The starting design is a 94-residue helical minibinder that rests its second and fourth helices against the target, a HIT domain-containing protein.

Target sequence: MTATDCLFCKIAAGEIPATVVAQDDQFLAFRDINPQAPTHVLVIPREHVTSLNEAETADALGALLLFAKKIAGNEALAERGYRVVINTNADAGQTVFHLHAHILGGRVMRWPPG

Starting design: SREIRRLLERLLRALLRDQPGNPRLPELIYLAKMFAFHYEYKAEAAGGGGAGRRRAIEKFRRFVERYEAILREAARKGWSFKQIFLRVVALGKQ

Computed backbone of the complex, before any changes:
């Protein structure tokens, strides 16, 4: 399913340009235009899911994380390490309400997270 | 490029002026930035000739002018985010 007024749905449909690094029939991965790390890639389901709160199946979430793992490997981050972040709603800083995972790597990541 | 950055800054000022307090304003800003990034990439990829770079900059200038026109009309008519968003996405197809 898609939403007509969703930025990420339009990116997945090719109607808004993005720097795509990988895709399949379920997911699209593209570079964040305001990178917070040397590698900053967003992974989205093509199907519109508003946030983690609206995600309903373990299989879909598992596939999302495995796709993110594949991207991190292709970015040569498997050994050095990377962080996968899903922000949910306002306190977490979600501004586009289409489920997306951030892949962050290529530097030492800080703790605490926020 | 300096010219694409200047055009983006102009568009961001128009967004803040014409859509103050819109809770979806960050998405309209993100949309502007996606197109700026796209034409910056195309301008840099054009290489040495200069004509390709000028064409990319001109396409973004036209996009900015048309986005600004949409924002003025939206302010006059009280258009929703969806009405603004879909019209701007349609500009990118031209």
């Amino acid at each position: 399913m898609t939403a007509t007024d969703c930025l990420f749905c339009k990116i997945a449909a090719g109607e808004i340009p993005a720097t795509v690094v990988a895709q399949d029939d379920q997911f699209l991965a593209f570079r964040d235009i305001n990178p917070q790390a040397p590698t900053h890639v967003l992974v989205i389901p093509r199907e519109h899911v508003t946030s983690l709160n609206e995600a309903e199946t373990a299989d879909a979430l598992g596939a999302l994380l495995l796709f993110a793992k594949k991207i991190a490997g292709n970015e040569a981050l498997a050994e050095r390490g990377y962080r996968v972040v899903i922000n949910t709603n306002a306190d977490a800083g979600q501004t586009v309400f289409h489920l997306h995972a951030h892949i962050l790597g290529g530097r030492v990541m800080r703790w605490p997270p926020g | 490029s300096r010219e694409i950055r200047r055009l983006l800054e102009r568009l961001l000022r128009a967004l803040l002026r014409d859509q103050p307090g819109n809770p979806r304003l960050p998405e309209l800003i993100y949309l502007a930035k996606m197109f700026a990034f796209h034409y910056e990439y195309k301008a840099e990829a054009a290489g040495g000739g200069g004509a390709g770079r000028r064409r990319a900059i001109e396409k973004f200038r036209r996009f900015v002018e048309r986005y600004e026109a949409i924002l003025r009309e939206a302010a006059r008519k009280g258009w929703s985010f969806k009405q603004i968003f879909l019209r701007v996405v349609a500009l990118g197809k031209q």

On helix 2, the binder's Glu27, Tyr30 and Leu31 gather around target Leu7, while its Tyr30, Lys33, Met34 and Phe37 cover target Ile33, and its Phe35 and His38 meet target Pro17. On helix 4, Phe81, Lys82, Phe85, Val89 and Lys93 follow the target's N-terminal stretch, from Thr4 to Ile16. From a binder loop, Arg24 forms a salt bridge with target Asp5. All structures and effects on binding here are computed, and none has been tested experimentally.

We begin with G49D, which is predicted to leave binding about the same. Binder position 49 lies in a loop, where neither glycine nor aspartate keeps contact with the target. The starting sequence remains our working design, the best so far and the basis for each comparison.

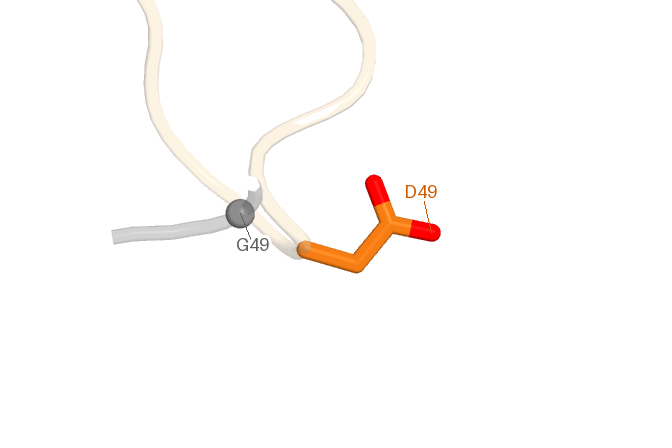
G49D, with the old residue in gray and the new in orange; target residues, blue in the close-ups, are too distant to appear here. Throughout, dashed lines are the polar contacts of just the one model drawn; the text goes by what most predictions agree on, which may be fewer bonds.

I'd call F85Y a heavy loser for predicted binding. The binder's Phe85 nestles among target Asp5, Cys6, Leu7, Lys10 and Ile16, whereas the tyrosine variant cannot be placed reliably on the target. Tyrosine adds only a hydroxyl, which suggests that this site lacks either the room or a hydrogen-bonding partner for it.

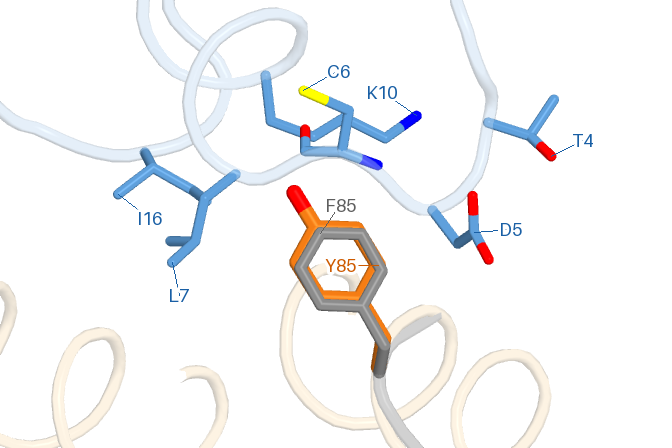
F85Y laid onto the earlier design's pose, with target Thr4, Asp5, Cys6, Leu7, Lys10 and Ile16.

The computed verdict on Y41Q is improved binding. Tyr41, on binder helix 2, has no lasting contact with the target, and the smaller, more flexible glutamine only grazes target Thr19. So faint a contact does not explain the gain. Gln41 enters the working design.

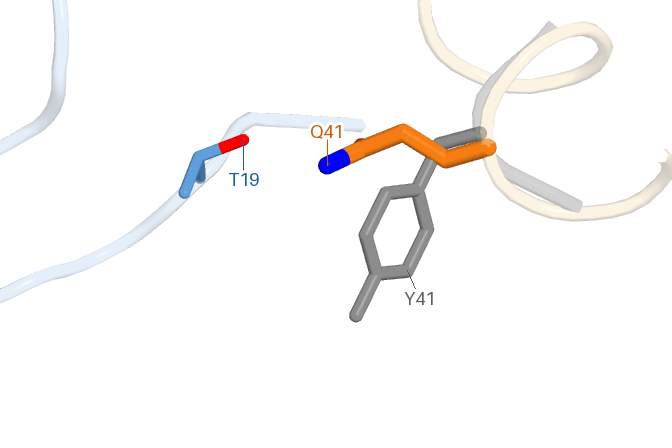
Y41Q beside target Thr19.

For the L86F variant, the modeled interface binds worse. Leu86, on binder helix 4, brushes target Thr4 and Lys10, and phenylalanine holds on to neither. The bulkier ring may fit poorly at this edge, although such marginal contacts are thin evidence. Leucine stays.

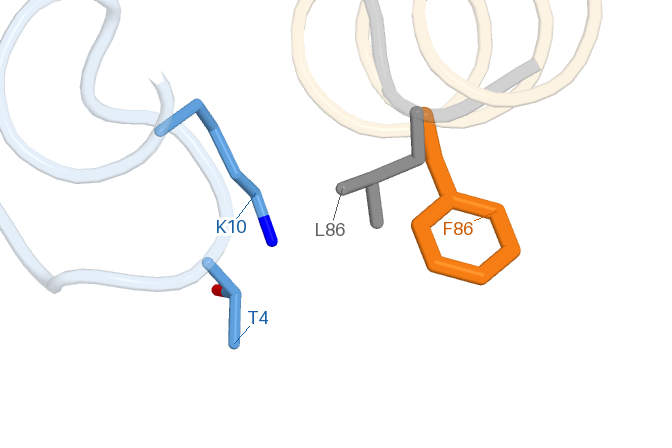
L86F with target Thr4 and Lys10.

Against the working design, L31I is predicted to make a better binder. Both side chains reach from helix 2 to target Leu7 and Ile16, and elsewhere binder Phe85 loses touch with target Ile16. Isoleucine is similarly hydrophobic but branches closer to the backbone, so the benefit may be one of shape. Ile31 is carried forward with Gln41.

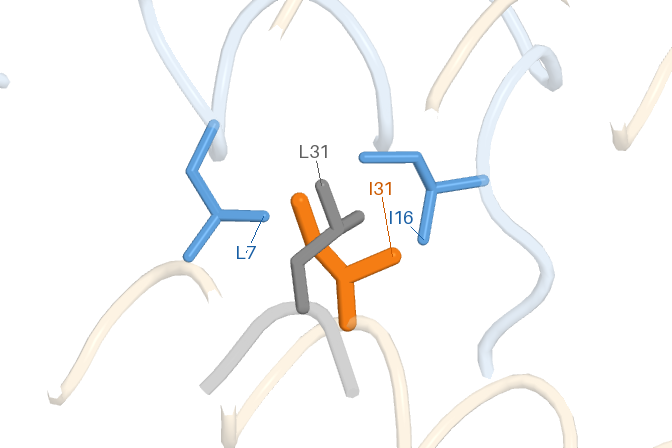
L31I with target Leu7 and Ile16.

I'd call V64A roughly neutral for predicted binding. This position is on binder helix 3, and neither valine nor the smaller alanine engages the target. We keep valine.

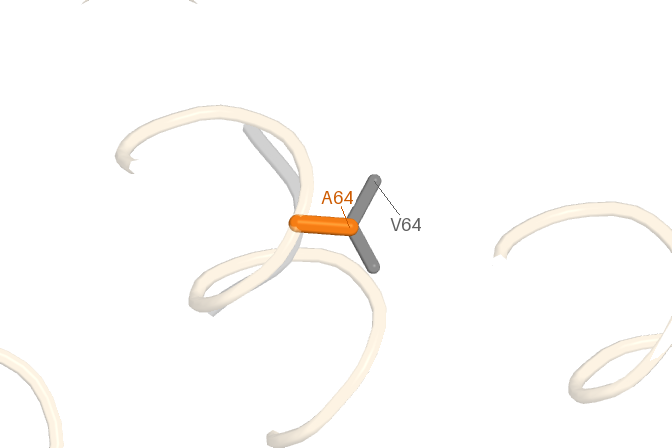
V64A, with no target residue near enough to draw.

The next round tries G49D on the updated working design, and the computed verdict is essentially unchanged binding. The loop residue again makes no stable contact. Binder Lys93 stops resting against target Glu15 at no apparent cost, and Gly49 stays.

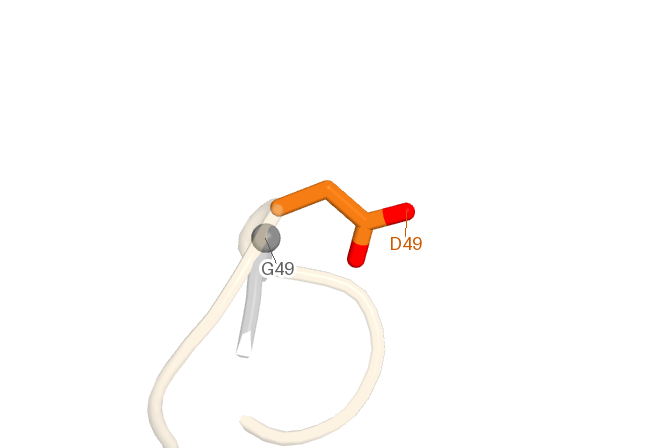
G49D, with no target residue in drawing range.

The K33W variant is expected to bind worse. On binder helix 2, Lys33 lies against target Ile33 and donates a hydrogen bond to target Asn34. Tryptophan touches both residues but loses that bond, and its larger nonpolar surface apparently fails to compensate. Lysine is retained.

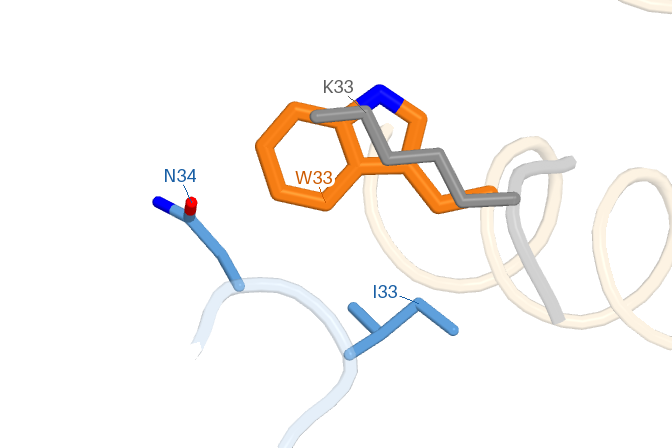
K33W with target Ile33 and Asn34.

Against the working design, F85Q is predicted to give a far poorer binder. Glutamine still meets target Asp5 and Lys10, even hydrogen-bonding to the Asp5 backbone, but gives up target Cys6 and Leu7. Binder Arg24 and Lys33 also lose their hydrogen bonds to the target, and binder Ile31 parts from target Ile16. A new polar bond seems poor payment for the ring's hydrophobic packing.

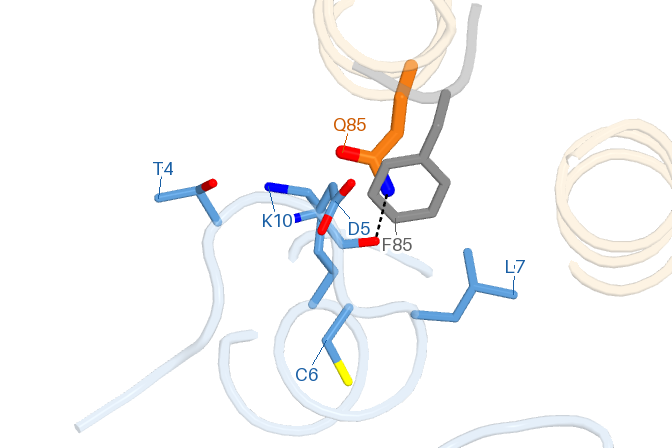
F85Q with target Thr4, Asp5, Cys6, Leu7 and Lys10.

I'd call F35H about neutral for modeled binding. Phe35, on binder helix 2, now lies against target Ile16 and Pro17, and histidine keeps only the proline contact. Aromatic rings often stack well on proline, which may be why histidine suffices. Without a gain, Phe35 stays.

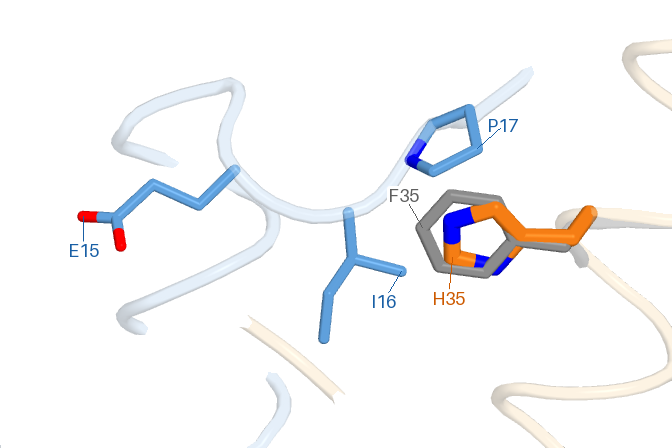
F35H with target Glu15, Ile16 and Pro17.

The computed verdict on F85K is sharply reduced binding. Binder Phe85 spans target Asp5, Cys6, Leu7 and Lys10, but with lysine no dependable binding arrangement emerges. Although target Asp5 offers an opposite charge, losing the ring and putting a positive group near target Leu7 and Lys10 probably costs much more.

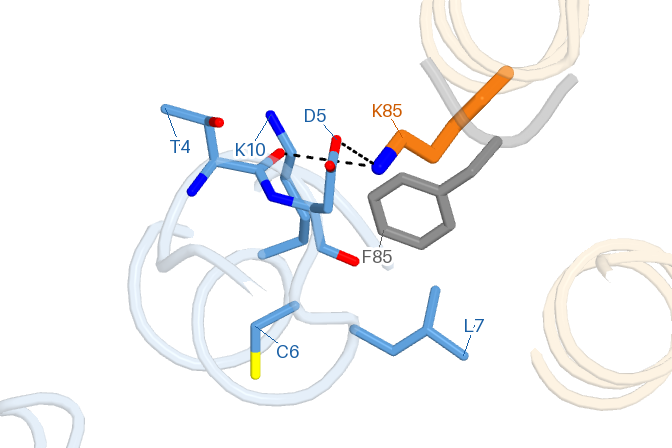
F85K with target Thr4, Asp5, Cys6, Leu7 and Lys10.

For the F35T variant, the modeled interface binds far worse. Where phenylalanine covers target Ile16 and Pro17, threonine only skims the proline. Other contacts shift too: binder Met34 trades target Ile16 for Pro17, and binder Phe37 leaves target Ile33, while binder Tyr30 and Phe85 pick up target Ile11 and Ile16, respectively. Set beside histidine, this suggests that position 35 needs a ring that reaches the proline.

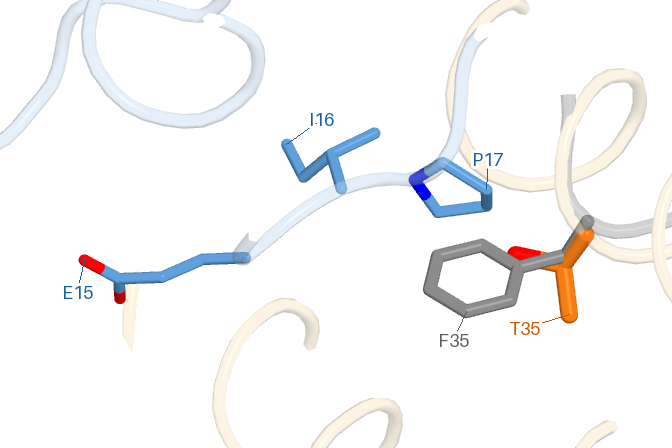
F35T with target Glu15, Ile16 and Pro17.

Compared with the working design, V89D is predicted to leave a much poorer binder. Val89, on binder helix 4, sits against target Lys10 and Ile16, and the aspartate variant finds no trustworthy placement. The lysine could in principle offer a salt bridge, but stripping water from a carboxylate beside isoleucine is likely too expensive.

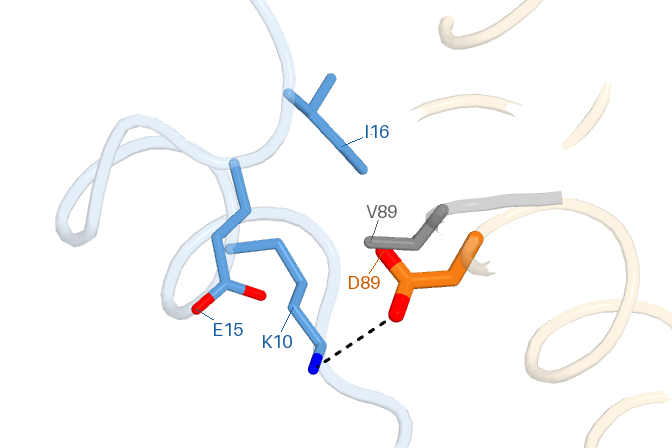
V89D with target Lys10, Glu15 and Ile16.

I'd call F85L a loser for predicted binding, though a milder one than the earlier mutations at this binder position. Leucine keeps target Asp5 and Lys10 but misses Cys6 and Leu7, while binder Val89 gains contact with target Glu15. Hydrophobic character seems to do part of the job, with the reach of the ring needed for the rest. Phe85 stays.

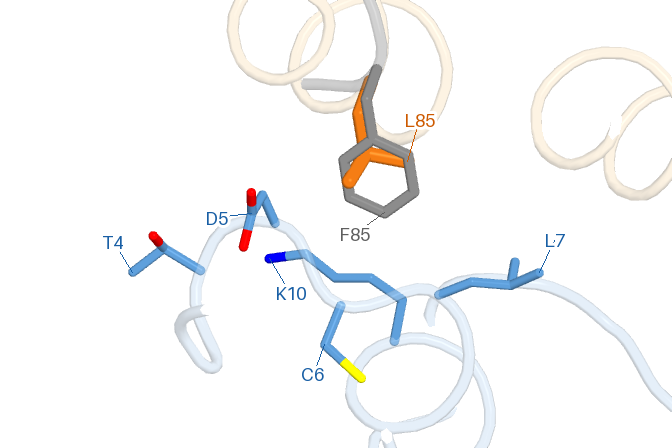
F85L with target Thr4, Asp5, Cys6, Leu7 and Lys10.

The computed verdict on M34A is improved binding. Met34, on binder helix 2, presses against target Ile16, Ala18 and Ile33, whereas alanine only lightly meets Ile16, Pro17 and Ile33. Binder Tyr30 gains contact with target Ile11, and binder Lys93 slips off target Glu15. Perhaps the long methionine crowds the interface, and trimming it lets its neighbors settle. Ala34 joins the working design.

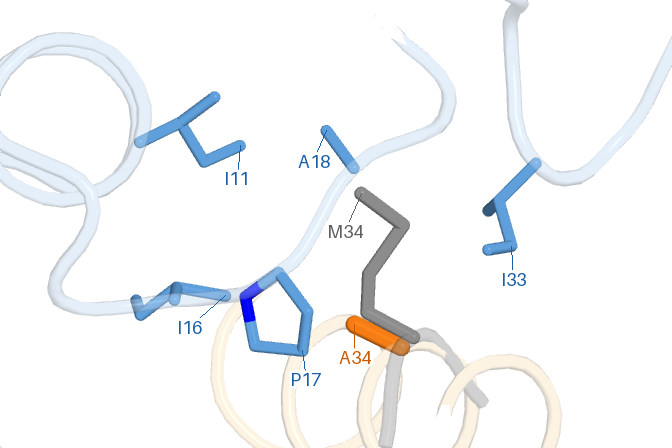
M34A with target Ile11, Ile16, Pro17, Ala18 and Ile33.

The R24E variant is expected to bind worse. In the working design, the binder's loop residue Arg24 donates a hydrogen bond to the backbone of target Asp5. Glutamate cannot do this and makes no sustained contact, possibly because the aspartate also repels it. Binder Glu27 lets go of target Leu7 and binder Phe85 of target Cys6, although Phe85 regains target Ile16. We keep arginine.

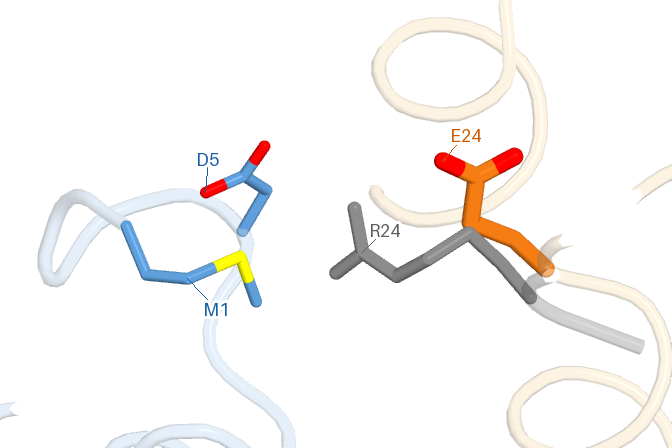
R24E with target Met1 and Asp5.

The best design overall is therefore L31I+M34A+Y41Q. It is predicted to bind far better than the start, and its interface is modeled with confidence.

Final design: SREIRRLLERLLRALLRDQPGNPRLPELIYIAKAFAFHYEQKAEAAGGGGAGRRRAIEKFRRFVERYEAILREAARKGWSFKQIFLRVVALGKQ

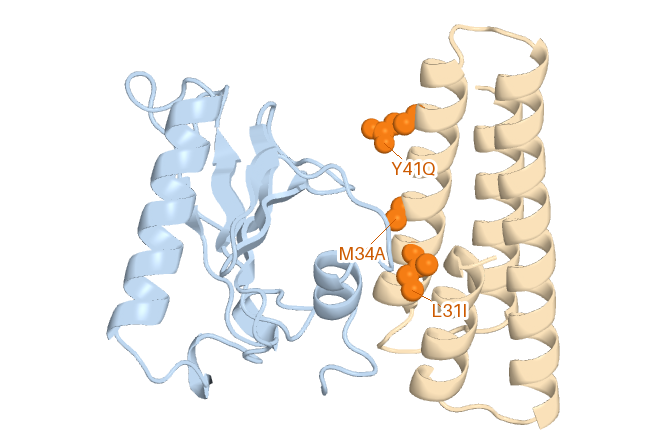
The whole final complex, with the target in pale blue, the binder in pale orange and the side chains of L31I+M34A+Y41Q as orange spheres.

For this target, the predictions favor a well-fitted nonpolar face over its Leu7, Ile16, Pro17 and Ile33. On binder helix 4, that means phenylalanine at 85, where tyrosine, glutamine and lysine are very costly and even leucine falls short. It also means nonpolar valine rather than aspartate at 89, and leucine rather than phenylalanine at 86.

On binder helix 2, they favor branched isoleucine at 31, a small alanine at 34, and a ring at 35, either phenylalanine or histidine but not the short threonine. Glutamine is preferred to tyrosine at 41, for reasons the contacts leave open. Around this face, they favor keeping the binder's hydrogen-bond donors, Arg24 for the backbone of target Asp5 and Lys33 for target Asn34, and avoiding an acid at 24 or a bulky tryptophan at 33.